Client: Which surface of the target does this nanobody cover? The target is a Rieske 2Fe-2S domain-containing protein from a Deltaproteobacteria bacterium: MSVETPQQDPNPARQGSPRRSWLWKVGVYGLGAAFVQAVWSTFRFARATVSYGPPKKFNLGPLERFAPGLTTFVEGAGVFVKRDEQGVRAMSAVCTHLGCTVRSEGSGFVCPCHGSRYDEEGHVVSGPAPDPLAFYELKQDGKRHLVVDLARPVDPKTRLRGT

The starting nanobody is: QVQLQESGGGLVQPGGSLRLSCIASGRTLSIYMMGWFRQVPGKERTFVSGISLKDDKKYYVNSVKGRFTISRDRAKNTVYLQMNSLKPEDTAVYYCAAARSRFEDWYWGQGTQVTVSS

The two are predicted to dock like this:
């Protein structure tokens, strides 16, 4: 009675691949690195945003930039610079209704959003705006540049002298 | 469009004099003010003197009062800047400028060099 020695195939369960484990490790490290990069980028972006609130002081440049007898819009600061023989003033360009920027029209100003109209001194002439345009404190720095402080409203008659 | 042409710049010794001219052409009937600015390299253009074409009111920066005189010739559409007692700090490129309203940006000429040196 002959008994054949069984021949067994290799057990499939023992065929783990080092390349499969290595690929999984590369994938995990790749995702981890991307996550760290994303967190770092978000932190640097958020930190920069948090470090800078909206500026309240703006350098408008040298006083001599502004011609006497003209009103000059300074877009970055949202003000009109009014210079005359009595000195210089900074008037808000921000409509007192809902904060749109007014534009010059005739001798005064108009808000394009809801049609509020202001005279040349910033008083409301018509429309929904409840208050006059504000005036802000002006100072000269050590380089004789005008600096407006949007946190410090002043009386409309206030002038910085130093033409 | 308004076109501006300056002339009269040059080299002069301290204490000397120059007369700048600016001829306006094109749509000159709508000009509200004409004047002069100056620019030193690396710095912003700064106001020197101006004249309102509506009432002939004249304006000067403090550093030039008593030394510079602005005037105009209505018939020639020309504005003049007489510069006397020139100082080295007056050295700059001088630009003629025109404003069409009390709120508008300036139209500019090409500029003329004024150099005050010993």

Consultant: It covers the target's E64 to T72, running from a helix through a loop into a strand, and a neighboring patch around S104 to F109. Numbering is sequential along each chain. All structures and outcomes here are computed from models of the interface, not measured.

Client: What do R102Y and W106F do together in the binder's CDR3?

Consultant: The pair is predicted to be neutral. Y102 keeps the backbone hydrogen bond to target T71 but trades a salt bridge with target E120 for contact with T71 and S107. F106 retains target L70 and loses A67. The start remains the working design.

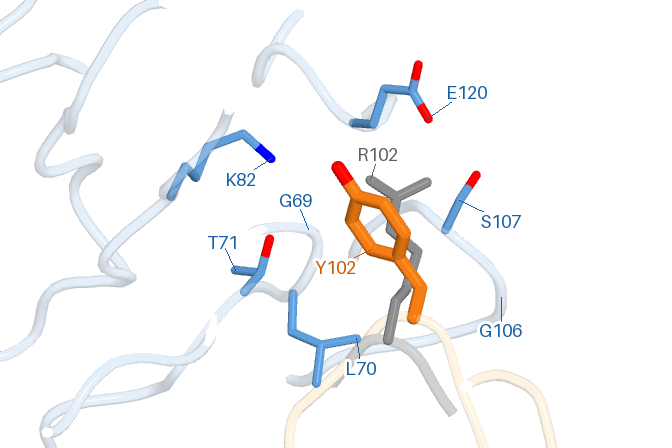
R102Y near target T71, S107 and E120, with the old side chain gray, the new one orange and target residues blue. Throughout, dashed lines are the polar contacts of just the one model drawn; the text follows the consensus of the predictions, so the two can differ.

Client: And S101R with F103Y, also in CDR3?

Consultant: That variant is predicted to be deleterious. S101 only grazes target L70, while F103 nestles against target T71, S104, S107 and F109. The variant cannot be placed reliably, so neither mutation can be singled out.

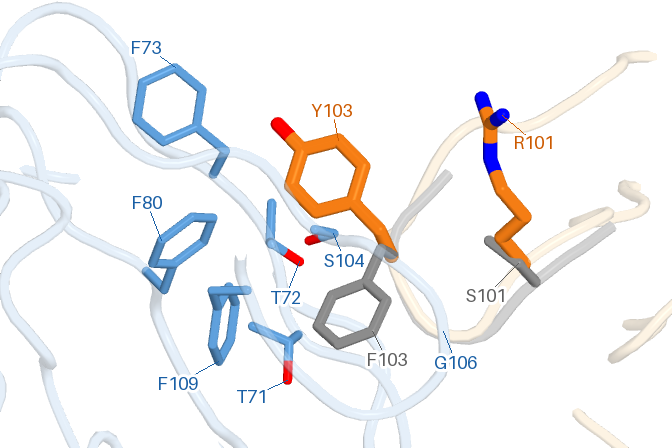
F103Y and S101R, with target T71, F80, S104 and F109.

Client: What about Y59I in CDR2 with R102G?

Consultant: The prediction is strongly deleterious, with no dependable binding geometry. Removing the ring that covers target P68 and G69 may hurt. Glycine also gives up the salt bridge to target E120 and could loosen CDR3.

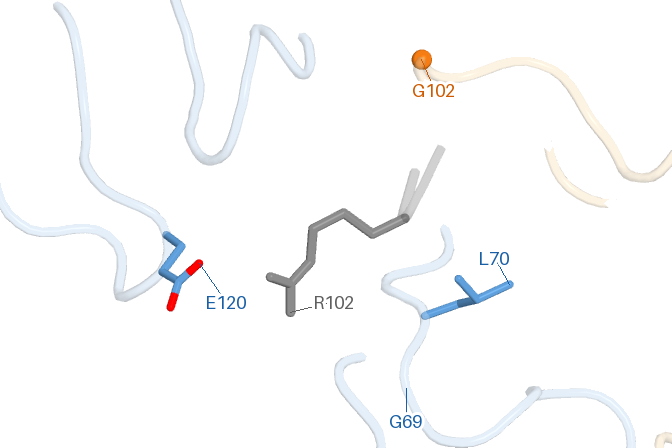
R102G laid onto the earlier pose, near target G69, L70 and E120.

Client: How does M33I fare in CDR1?

Consultant: It is predicted to be deleterious. M33 rests against target L70, and isoleucine's placement is uncertain. Branching close to the backbone may suit this spot less than a longer reach does.

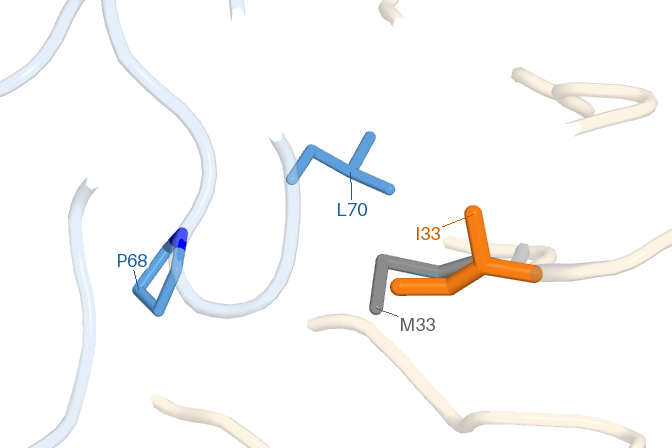
M33I beside target P68 and L70.

Client: What does S101P do?

Consultant: It comes out as strongly deleterious, and the complex is poorly defined. Serine's faint contact with target L70 hardly explains that; proline may distort CDR3.

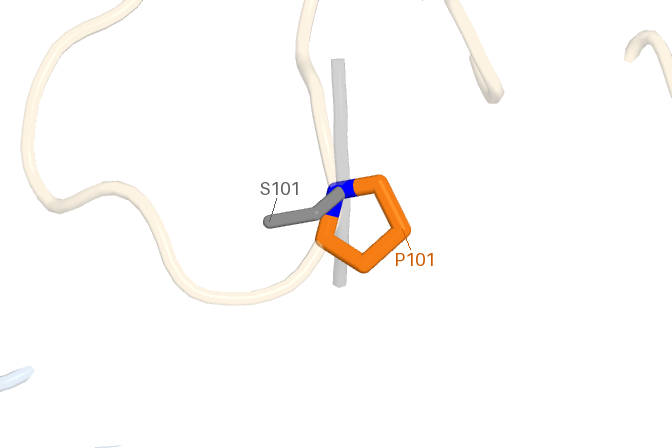
S101P laid onto the earlier pose, with no target residue close enough to draw.

Client: And A99G, early in CDR3?

Consultant: A deleterious effect is predicted, without a trustworthy pose. A99 only brushes target L70, so its methyl group may matter more for steadying the loop.

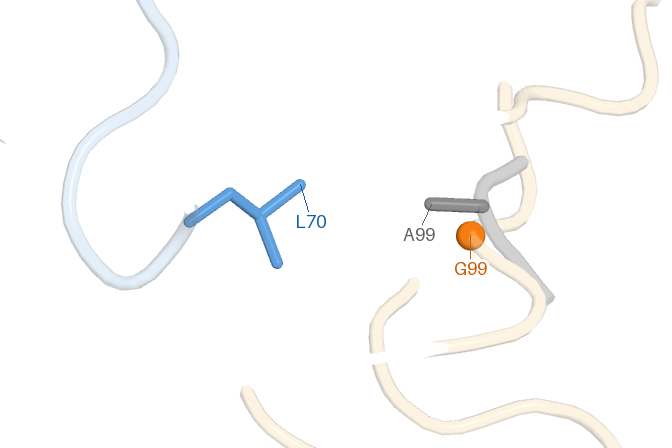
A99G near target L70.

Client: Suppose S101P is combined with R102Y?

Consultant: This is predicted to be strongly deleterious. Whether the backbone bond from 102 to target T71 survives is unclear, as the pose is unreliable. S101P does comparable harm alone, so it probably suffices to explain this.

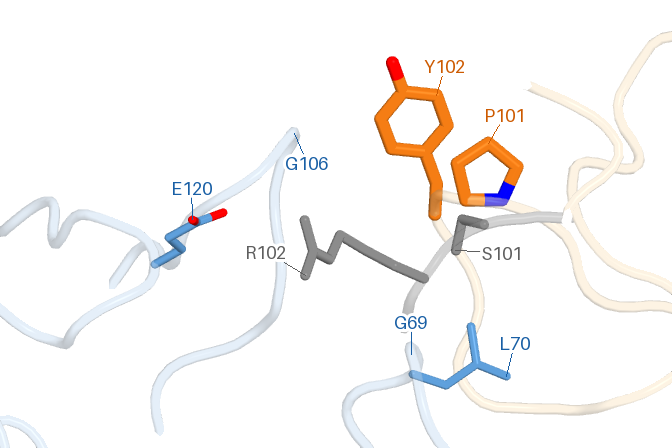
R102Y and S101P laid onto the earlier pose, near target G69, L70 and E120.

Client: What about W106F alone?

Consultant: It is predicted to be beneficial and enters the working design. The smaller ring loses target A67 but keeps L70, which binder A99 now also presses against, suggesting a snugger fit around that leucine. By inference, R102Y cancels this gain in the earlier pair.

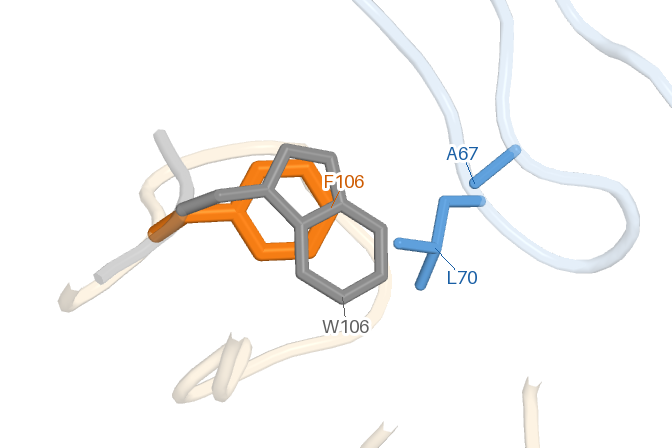
W106F beside target A67 and L70.

Client: Does Y32F in CDR1 change anything?

Consultant: The predicted effect is neutral, so Y32 stays. Either ring lies against target L70, making the hydroxyl look dispensable. Framework V61 loses contact with target E64 at no evident cost.

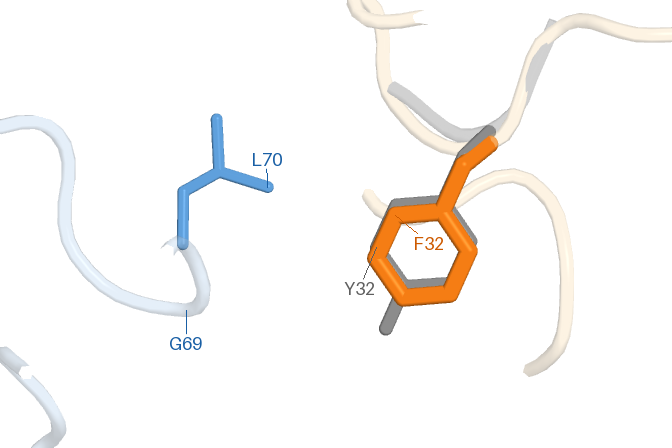
Y32F beside target G69 and L70.

Client: How about S101I?

Consultant: Isoleucine is predicted to be strongly deleterious, leaving the docking uncertain. With serine scarcely reaching target L70, I suspect the bulkier nonpolar side chain upsets the loop itself.

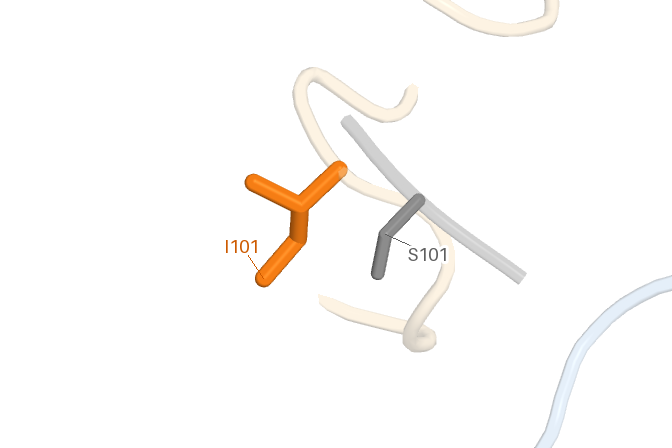
S101I, with no target residue close enough to draw.

Client: What happens with L53R in CDR2 plus R102P?

Consultant: Together they are predicted to be strongly deleterious. L53 has no consistent target contact, and proline removes R102's salt bridge to target E120. With no credible pose, the cause stays open.

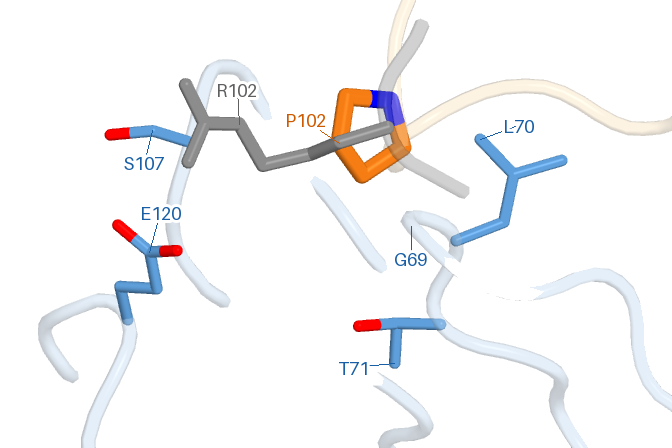
R102P laid onto the earlier pose, near target T71, S107 and E120.

Client: And E104L in CDR3?

Consultant: The outcome is predicted to be strongly deleterious. Binder E104 hydrogen-bonds to the target's A67 backbone and T72, pairs backbones with T71, and touches L70. Leucine cannot make side-chain hydrogen bonds, which plausibly explains why no firm pose emerges.

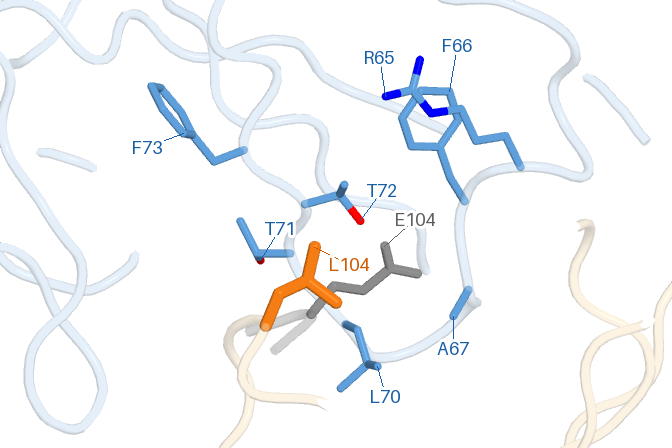
E104L among target A67, L70, T71 and T72.

Client: What if R102P comes with E104Q?

Consultant: That pair is predicted to be beneficial, and both join the working design. Q104 keeps glutamate's hydrogen bonds, adds one to the target's R65 backbone, and gains contact with F66 and A67. An amide can donate as well as accept hydrogen bonds, which may suit this backbone-lined spot. P102 loses target E120 but keeps the T71 backbone bond and meets S107, while binder F103 reaches target F80. Neither mutation can take sole credit.

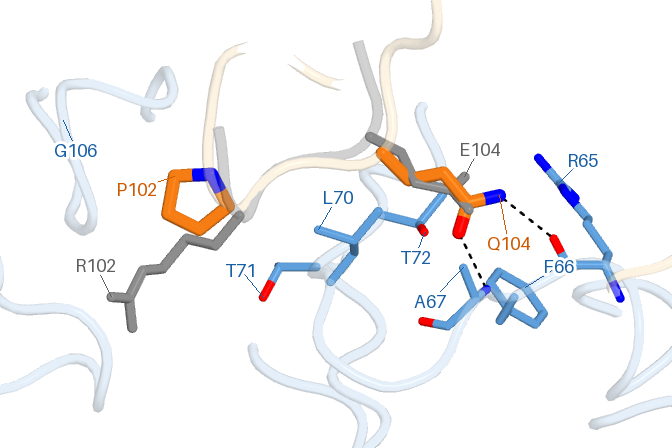
E104Q and R102P, with target R65, F66, A67, T71 and T72.

Client: How do Y59N and S101R fare?

Consultant: They are predicted to be strongly deleterious, with no settled pose. Asparagine cannot match tyrosine's coverage of target P68 and G69, and arginine puts bulk where serine hardly meets the target. Either could be responsible.

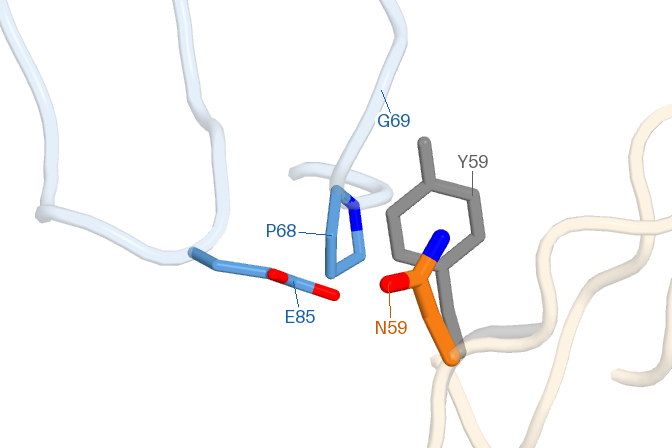
Y59N laid onto the earlier pose, near target P68, G69 and E85.

Client: And Y59N with Y32R?

Consultant: Here too the prediction is strongly deleterious and the geometry uncertain. The binder gives up rings against both target L70 and the P68 and G69 turn. Losing that nonpolar cover is a likely cause, though the mutations cannot be separated.

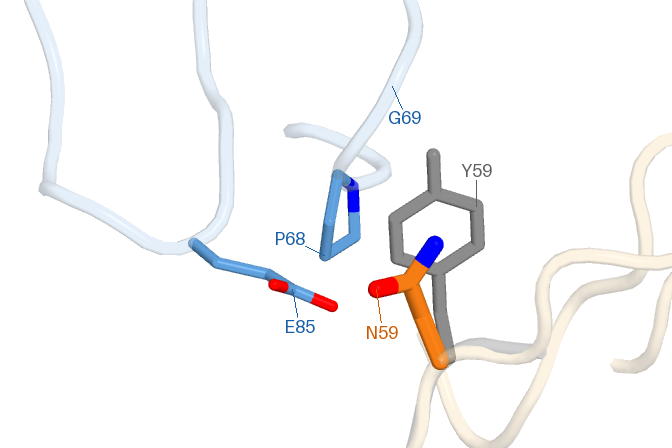
Y59N laid onto the earlier pose, with target P68, G69 and E85.

Client: What about S52R in CDR2 with S101T?

Consultant: The combination is predicted to be beneficial and is carried forward. Position 52 has no persistent target contact before or after, and T101, like serine, just skims target L70. Binder M33 newly touches target G69, but the contacts explain little. Threonine's small size and hydroxyl may be why it is tolerated.

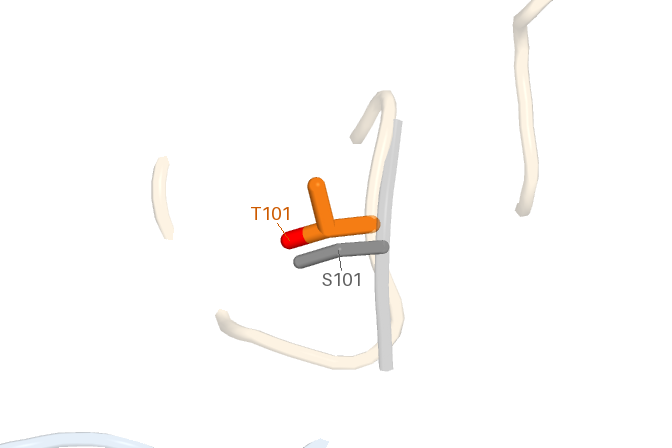
S101T, with no target residue close enough to draw.

Client: What do F103Y and F106S do?

Consultant: A deleterious result is predicted. Y103 gains a hydrogen bond to the target's S107 backbone but loses F80, and S106 lets go of target L70. Q104's bond to target R65 also goes, as do contacts from binder M33 to target G69 and binder Y59 to target E85. The new bond apparently cannot repay these losses.

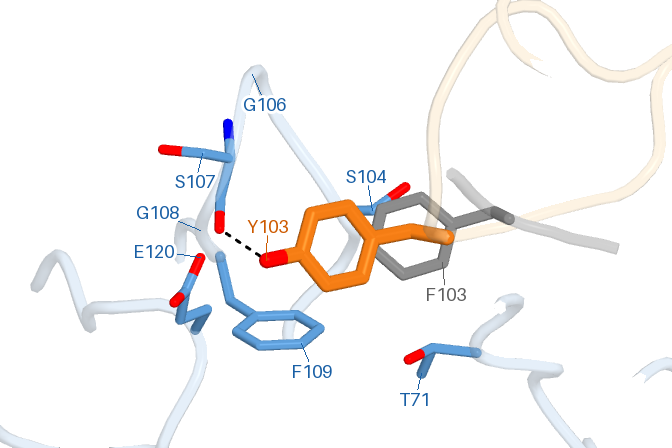
F103Y among target T71, S104, S107 and F109.

Client: And M33Y?

Consultant: Tyrosine is predicted to be beneficial and is kept. It preserves methionine's contacts with target G69 and L70, adds A67, and hydrogen-bonds to the P68 backbone. Binder Q104 and F106 also gain contact with target A67. A long ring with a polar tip seems to span this turn as isoleucine cannot.

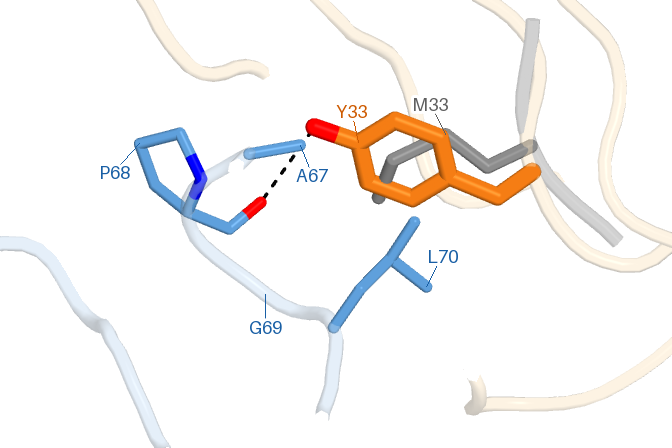
M33Y against target A67, P68, G69 and L70.

Client: Which design is best overall?

Consultant: The one carrying M33Y, S52R, S101T, R102P, E104Q and W106F. It is predicted to be far better than the start, with a confidently modelled interface: QVQLQESGGGLVQPGGSLRLSCIASGRTLSIYYMGWFRQVPGKERTFVSGIRLKDDKKYYVNSVKGRFTISRDRAKNTVYLQMNSLKPEDTAVYYCAAARTPFQDFYWGQGTQVTVSS

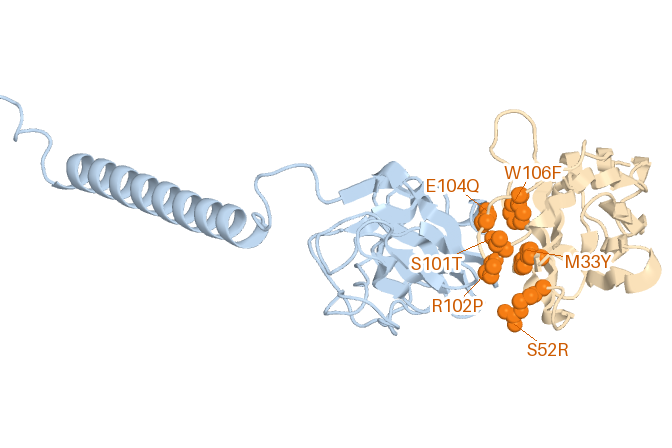
The final complex, with the target pale blue, the binder pale orange and side chains that differ from the start as orange spheres.

Client: So what does this target want from a binder?

Consultant: The predictions favor aromatic cover over target A67 to L70, supplied by the binder's tyrosine or phenylalanine at 32, Y33, F47, Y59 and F106. They also favor hydrogen bonds to exposed target backbone: Y33 to P68, F47's backbone to E64, P102's backbone to T71, and Q104 to R65, A67 and T71. Binder F103 fills the patch by target F80 and F109, and K57 forms a salt bridge with target E85, while the one to E120 appears expendable.

They favor alanine over glycine at binder 99 and a small hydroxyl-bearing residue at 101. They argue against isoleucine at 33, proline or isoleucine at 101, and leucine at 104. Arginine at 101, tyrosine at 103 and removing the rings at 32, 59 or 106 also look unfavorable, though that evidence comes only from paired mutations.